# Designing a minibinder for a PIN domain

A valine sits on an exposed strand of our target, a PIN domain-containing protein from Oxalobacteraceae. The 79-residue starting binder pairs a strand with it and lays its first helix against the neighbouring target helices.

Target: MNQAVEDCLVENYEYLIDSLTLPDPDDRHVLASAIVGHADAIVTFNHKDFPEAAVSKHGIEILHPDDFLIAQYDLNPIGMLSIIKAQRERLRNPPKSVDEFITTYELQGLPQLCAVLRQAVELI

Starting binder: QISVEDAKILVELFIEIAELRKKQKLKLKNIILDLPDEIVEKIGDEIDGVKLPDGKYRPVFIFKDGEVRVIRISKKDIQ

Folding the sequences together gives this model.
């Protein structure tokens, strides 16, 4: 299944960036994008970049990718396993075994997802 | 510290989840997936051959209304 990525210009980001304060000013565009795009959450490995004081007034949650993905798994385990199985099966250069593929997610810092995948190795 | 190859696998997982929810007529939360800018830019160039005409904007992946989009912000406004 091919996935299309759409490009979108949102000029209002400029106004917001100057008004925002974050520990790393180079991350202000991420928060500005979430505000203008009406995002419910920023999913990030770097929660320190988005402290509560900077984010809560905009109604945006900060979520770790592992927590987000486990919530998706809990909502539809069969669907998630089917996606992950198909994803692994599409790898051809080089192919990955189930263990190698789970290790890919583990190295990304997704231990909760990996734990559920290890319980279901026959289905991926 | 995520490699470009591993980030592609992660982004594709988010895309597939969004498509599954859309087929089920359910909404995925509107989210921003925050990855390093160089990784997002490189992945955006490689997914389905999408290439932006200039380096004027810094890309961000947003999953909104059951679709994935790349939002760009002027580099001038970021600096």
């Amino acid at each position: 299944m091919n996935q299309a990525v759409e490009d979108c210009l949102v000029e209002n980001y400029e106004y917001l960036i100057d008004s925002l304060t974050l520990p790393d000013p180079d991350d202000r565009h991420v928060l500005a994008s979430a505000i203008v795009g009406h995002a419910d959450a920023i999913v990030t490995f770097n929660h320190k970049d988005f402290p509560e004081a900077a984010v809560s007034k905009h109604g945006i949650e900060i979520l770790h990718p592992d927590d987000f993905l486990i919530a998706q798994y809990d909502l539809n385990p069969i669907g998630m396993l089917s996606i992950i199985k198909a994803q692994r099966e599409r790898l051809r250069n080089p192919p990955k075994s189930v263990d190698e593929f789970i290790t890919t997610y583990e190295l990304q810092g997704l231990p909760q997802l990996c734990a559920v995948l290890r319980q279901a190795v026959e289905l991926i | 510290q995520i490699s470009v190859e591993d980030a592609k696998i992660l982004v594709e997982l988010f895309i597939e989840i969004a498509e599954l929810r859309k087929k089920q007529k359910l909404k995925l939360k509107n989210i921003i997936l925050d990855l390093p800018d160089e990784i997002v830019e490189k992945i955006g160039d490689e997914i389905d051959g999408v290439k932006l005409p200039d380096g004027k904007y810094r890309p961000v992946f947003i999953f909104k209304d059951g679709e994935v989009r790349v939002i760009r912000i002027s580099k001038k406004d970021i600096q």

Every structure and outcome here is computed, and none is measured. Substitutions are always in the binder, and each variant is made from and compared with the best design so far.

## A7R and I17P

Problem: What do A7R and I17P do in the first helix?

Solution: Predicted affinity falls sharply. Position 7 grazes target Gln108 either way. Ile17 packs against target Gln72 and Met80, whereas proline touches Met80 and Ile83. Lacking an amide hydrogen, proline probably disrupts the helix.

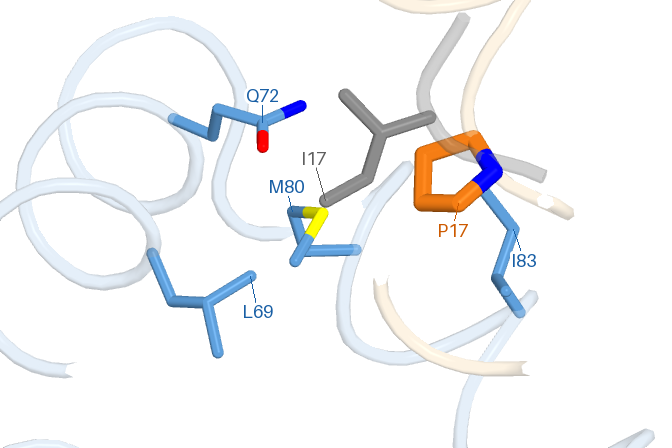
I17P near target Gln72, Met80 and Ile83, with the old side chain gray, the new one orange and target residues blue. Each close-up shows one of several predicted models, with close polar atoms joined by dashes; only those that persist from model to model count as bonds in the text.

## E19Y, K23E and R69N

Problem: How do E19Y and K23E in the helix fare with R69N in the third strand?

Solution: Predicted binding is unchanged, so we keep the starting design. These positions barely reach the target beforehand and make no lasting contact afterwards.

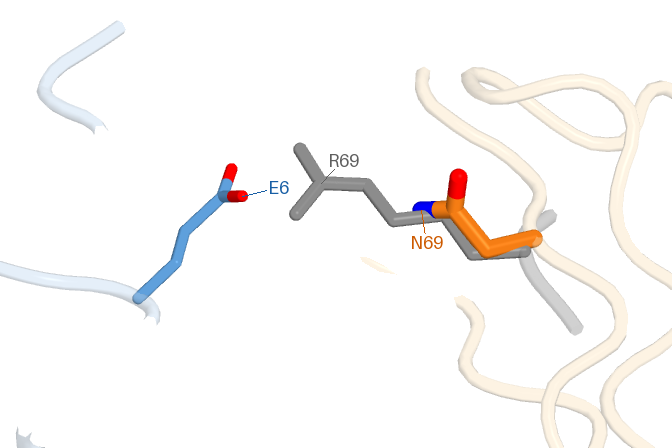
R69N beside target Glu6.

## L10F, E16T and V68L

Problem: What follows from L10F and E16T in the helix, plus V68L in the third strand?

Solution: The variant ranks about level and is set aside. Phe10 adds target Leu110 to leucine's partners, Phe45 and Gln108, while Thr16 loses the salt bridge to target Arg90. Gain and loss may cancel. Leu68 is clear of the target.

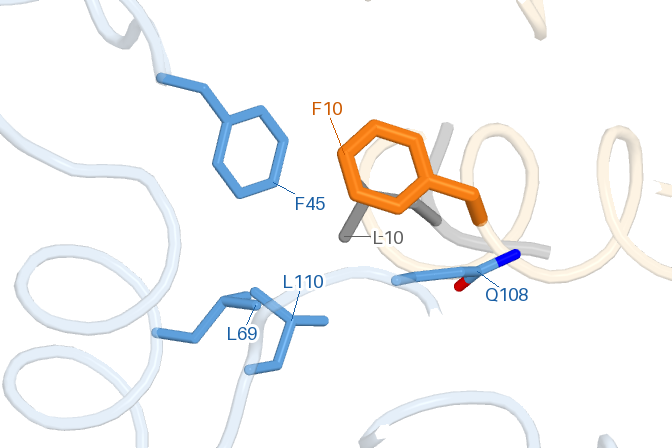
L10F among target Phe45, Gln108 and Leu110.

## E16D and I32V

Problem: What happens when E16D and I32V shorten side chains in the helix and first strand?

Solution: Predicted affinity rises, making this the best design so far. Asp16 retains the salt bridge to target Arg90. Val32 gives up target Ser33 and Ile42 but keeps Ala34 and the backbone pairing with Ala41 and Val43. Smaller residues may seat more easily, though neither substitution is tested alone.

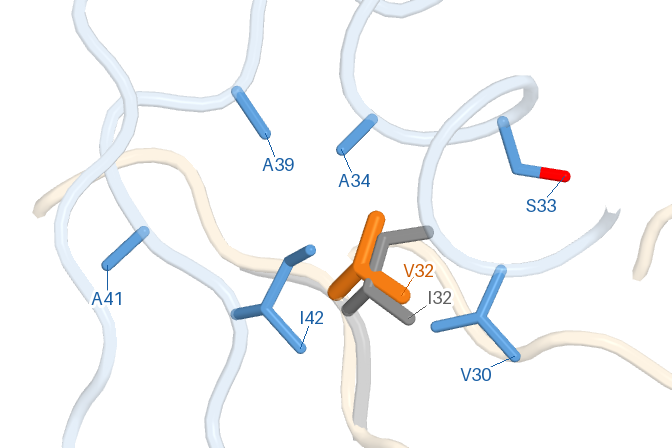
I32V near target Ser33, Ala34 and Ile42.

## L13E, I31V and L33F

Problem: How does L13E in the helix combine with I31V and L33F in the first strand?

Solution: Predicted binding is greatly reduced. Glu13 hydrogen-bonds to target Tyr105, but brings a charge against Leu69 where leucine packed, a likely cost. Val31 loses target Phe68, and Phe33 still rests on Val43.

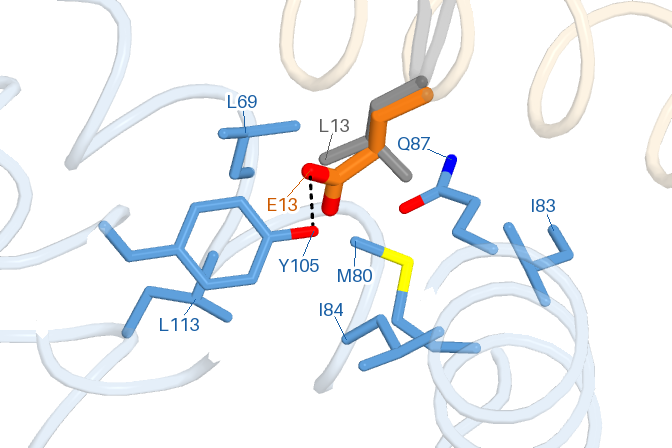
L13E among target Leu69, Gln87 and Tyr105.

## I9E, V32W and I62N

Problem: What comes of I9E in the helix, V32W in the first strand and I62N in the second?

Solution: The variant ranks worse. Glu9 trades packing on target Gln87, Thr104 and Tyr105 for a salt bridge to Lys96. Trp32 spreads onto target Val10, Ser33 and their neighbours, Asn62 has no steady partner, and the binder shifts, perhaps to accommodate the large ring.

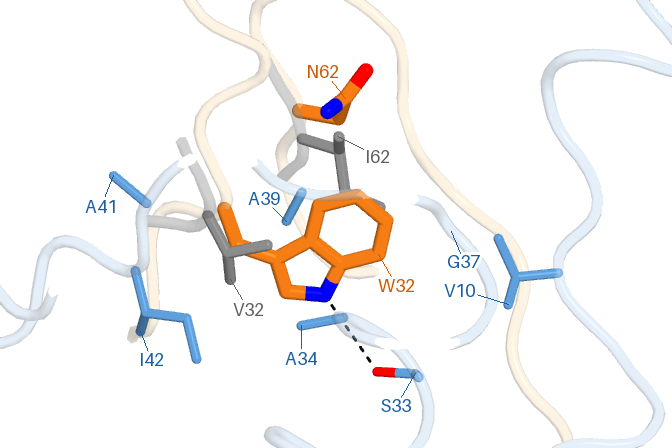
V32W and I62N near target Val10, Ser33, Ala34 and Gly37.

## L52F and I78R

Problem: What do the loop substitutions L52F and I78R do?

Solution: They are predicted to weaken binding. Position 52 stays off the target, and Arg78 loses isoleucine's packing against target Asp26 and His29. An effect on the binder's own fold is also possible.

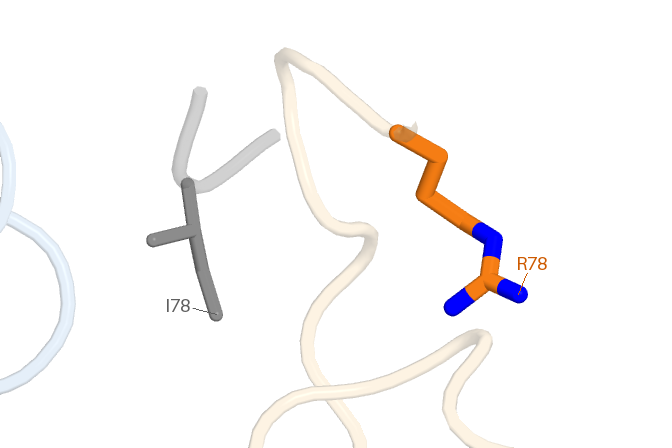
I78R, with the old binder laid onto the new pose and no target residue close enough to draw.

## R69S and I78L

Problem: How does I78L fare alongside R69S?

Solution: Predicted affinity holds steady, and neither is kept. Ser69 loses a glancing contact. Leu78 leaves target Asp26 and His29 for Glu14, while binder Tyr57 and Arg58 gain partners. Isoleucine's contacts thus seem replaceable.

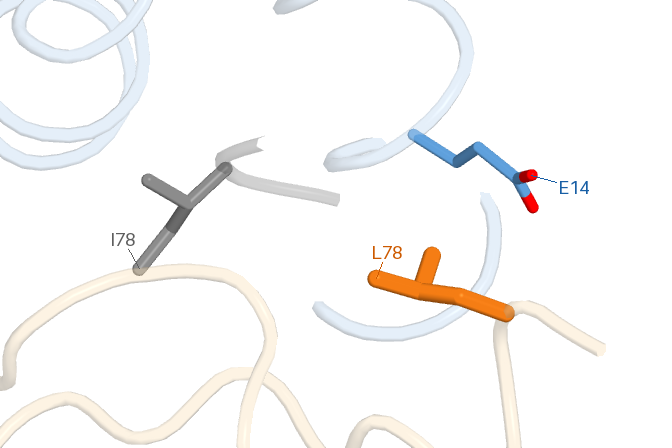
I78L beside target Glu14, with the old binder laid onto the new pose.

## L10F and I17K

Problem: What happens when L10F is paired with I17K?

Solution: Predicted affinity falls. Phe10 again touches target Phe45, Gln108 and Leu110, while Lys17 leaves Gln72 and Met80 for Ile83. Since L10F appeared in a neutral variant, suspicion rests on lysine's charge in a largely nonpolar patch.

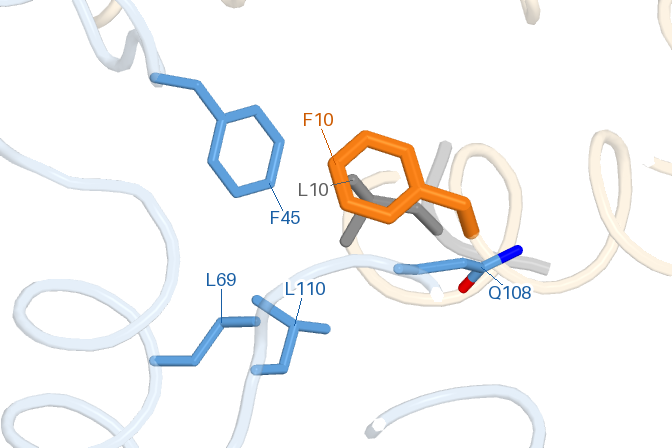
L10F near target Phe45, Gln108 and Leu110.

## I9M, V68W and K76Y

Problem: What about I9M in the helix, with V68W and K76Y near the C-terminus?

Solution: The ranking hardly moves, so the best design so far stands. Flexible, nonpolar Met9 preserves isoleucine's packing and adds target Phe101. Trp68 is off the interface, and Tyr76 only brushes target Glu14.

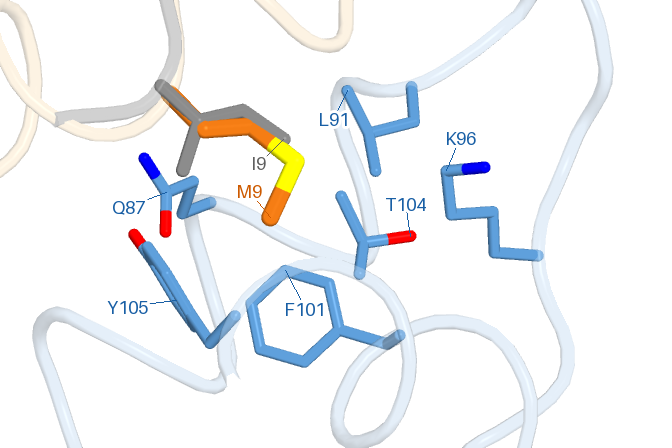
I9M among target Gln87, Phe101, Thr104 and Tyr105.

## I9Y and L33V

Problem: How do I9Y in the helix and L33V in the first strand fare?

Solution: Predicted binding is reduced. Tyr9 packs on target Leu91 instead of Thr104 and Tyr105, perhaps too bulky for isoleucine's place. Val33 scarcely reaches target Val43, where leucine packed. Either loss could be responsible.

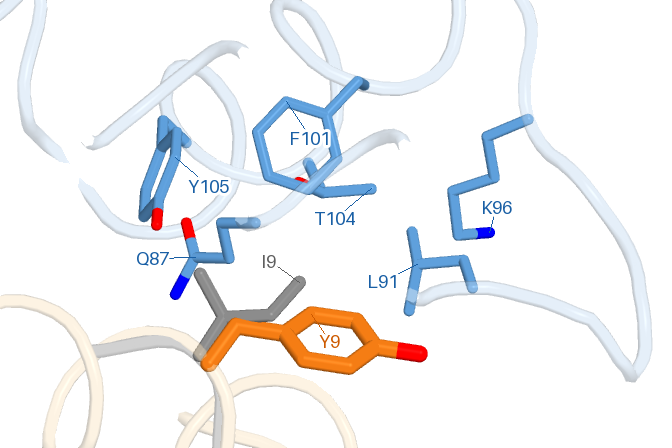
I9Y near target Leu91, Thr104 and Tyr105.

## N30A and I78R

Problem: What does N30A, just before the first strand, do together with I78R?

Solution: This variant ranks worse. Ala30 keeps the backbone bonds to target Asp40 and Ala41, but binder Lys64 loses its bond to target Gly37. Arg78 again leaves the target, so the blame cannot be assigned.

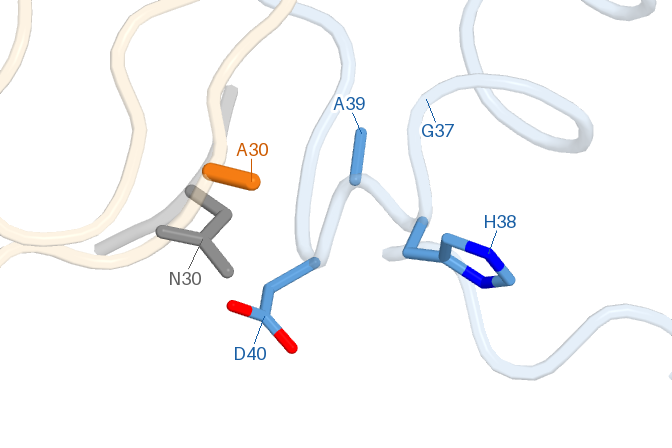
N30A beside target Ala39 and Asp40.

## N30A and V32I

Problem: And N30A with V32I, which restores the starting residue?

Solution: Predicted affinity drops. The backbone pairing survives, but Ile32 takes up the packing on target Ala39 that position 30 loses, and binder Lys64 again releases target Gly37. Asparagine may help shape this loop.

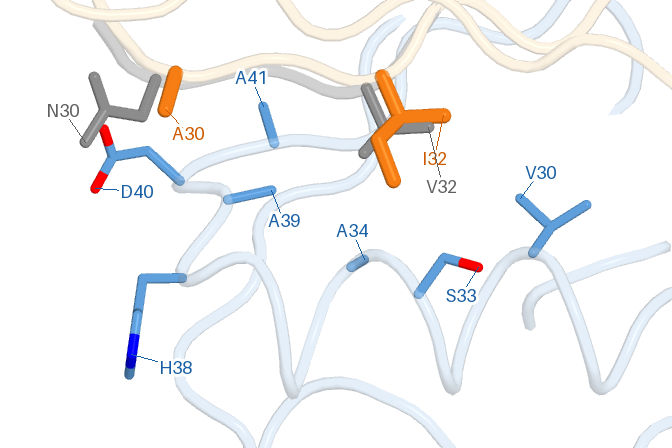
V32I and N30A near target Ala34, Ala39 and Asp40.

## I31L and V70M

Problem: What do I31L and V70M do in the first and third strands?

Solution: Predicted binding stays much the same, and we keep neither. Leu31, similar to isoleucine in size and character, holds target Val43 and Phe68 and adds Ala41. Position 70 has no steady partner either way.

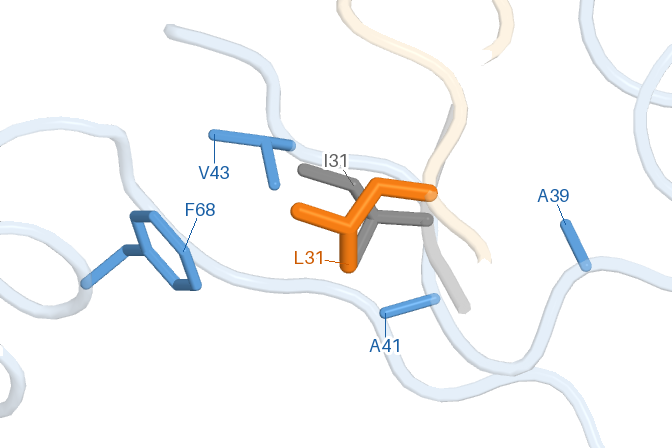
I31L against target Ala41, Val43 and Phe68.

## L10R and I71Q

Problem: What follows from L10R in the helix and I71Q in the third strand?

Solution: The pair is predicted to weaken binding. Arg10 stays on target Phe45 and hydrogen-bonds to Gln108, while Gln71 stays on target Tyr13 and bonds to it and Ser33. These bonds may not repay the cost of removing polar groups from water.

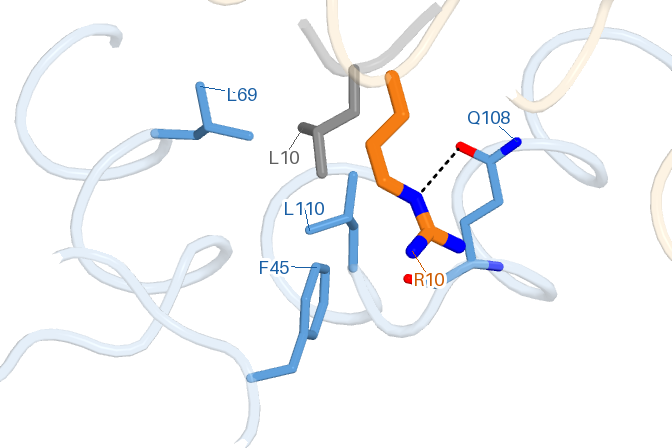
L10R near target Phe45 and Gln108.

## I9Q, F14P and V70P

Problem: How do I9Q and F14P in the helix fare with V70P?

Solution: The design ranks worse. Gln9 still packs on target Thr104 and Tyr105, and position 70 remains clear. Pro14 loses the ring's packing on target Val43, Phe68 and Leu69 and may bend the helix, making it the likeliest cause.

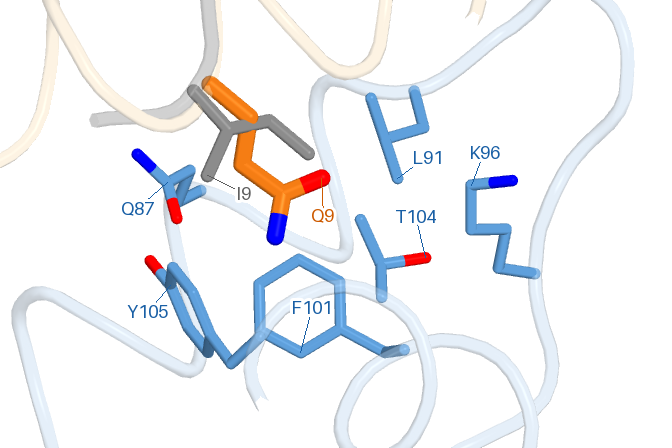
I9Q among target Phe101, Thr104 and Tyr105.

## K29L, N30Q and K64L

Problem: What comes of K29L and N30Q in a loop, with K64L in the second strand?

Solution: Predicted affinity falls. Gln30 keeps asparagine's contacts, but Leu29 forfeits the salt bridge to target Glu61, and Leu64 the hydrogen bond to the backbone of target Gly37. Losing these polar links plausibly explains it.

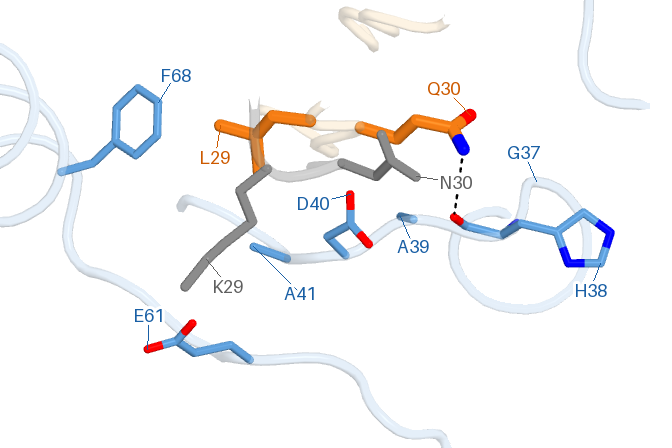
N30Q and K29L near target Ala39, Asp40 and Glu61.

## K56E, I62L and I78L

Problem: What do K56E and I78L in loops do with I62L in the second strand?

Solution: Predicted binding is improved, and this becomes the best design so far. Leu62 packs on target Gly37, where isoleucine only grazed Ser33. Glu56 and Leu78 have no steady partners, yet binder Tyr57 and Arg58 engage target His29, and Arg58 forms a salt bridge with Asp27. Those loop contacts largely appeared in the neutral R69S and I78L variant too, so they are unlikely to be the whole explanation.

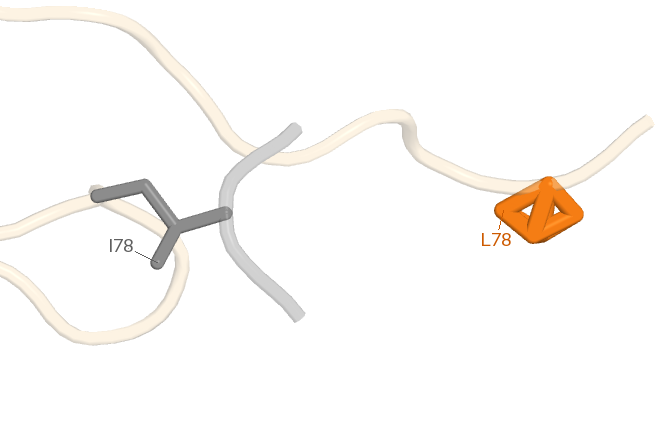
I78L, with the old binder laid onto the new pose and no target residue near enough to show.

## I9S and I71S

Problem: What happens with serines at both positions, I9S and I71S?

Solution: Predicted binding is reduced. Small, polar Ser9 barely reaches target Phe101 and Tyr105 and loses the backbone hydrogen bond with Gln87. Position 71 is marginal before and after, which points to position 9.

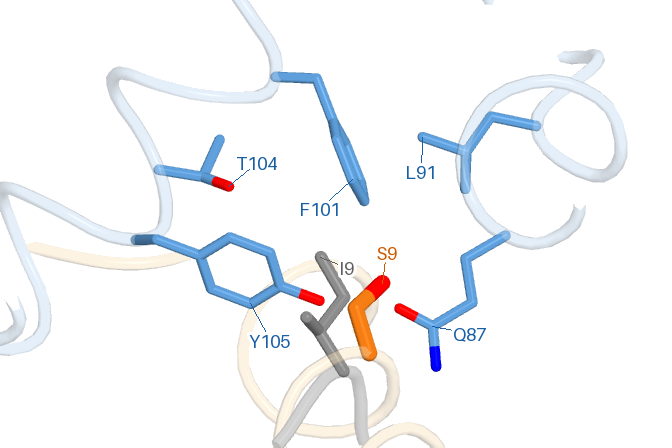
I9S near target Gln87, Phe101 and Tyr105.

## What this target wants

The best design overall carries E16D, I32V, K56E, I62L and I78L. It ranks far better than the start, with a confidently predicted interface.

Final binder: QISVEDAKILVELFIDIAELRKKQKLKLKNIVLDLPDEIVEKIGDEIDGVKLPDGEYRPVFLFKDGEVRVIRISKKDLQ

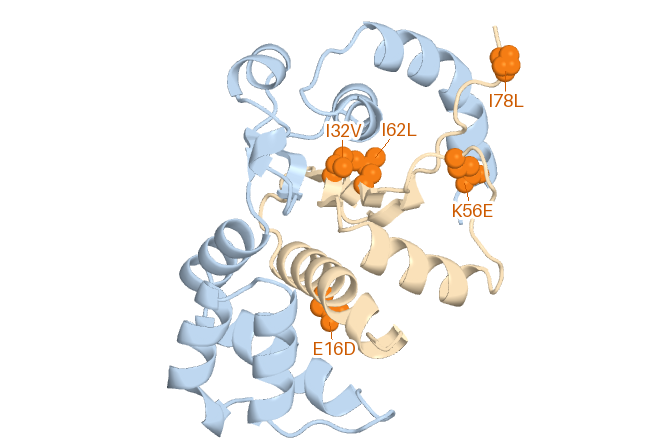
The final complex, with the target pale blue, the binder pale orange and side chains that differ from the start as orange spheres.

The predictions favor an unbroken binder helix with a nonpolar face: isoleucine or methionine at 9 against target Phe101 and Tyr105, leucine or phenylalanine at 10 against Phe45, Leu13 and Phe14 against Leu69, and Ile17 against Met80.

They also favor a strand paired with target Ala41 and Val43, carrying isoleucine or leucine at 31, a compact valine at 32 and leucine at 33, with Asn30 leading in and Leu62 nearby on target Gly37. Charges suit the rim, where binder Asp16, Lys29, Arg58 and Lys64 meet target Arg90, Glu61, Asp27 and the Gly37 backbone, respectively.

Although substitutions were always tested in groups, the predictions argue against proline or charge on the helix's nonpolar face, serine or tyrosine at 9, tryptophan at 32 and arginine at 78. Extra contacts alone do not assure a rise in predicted affinity.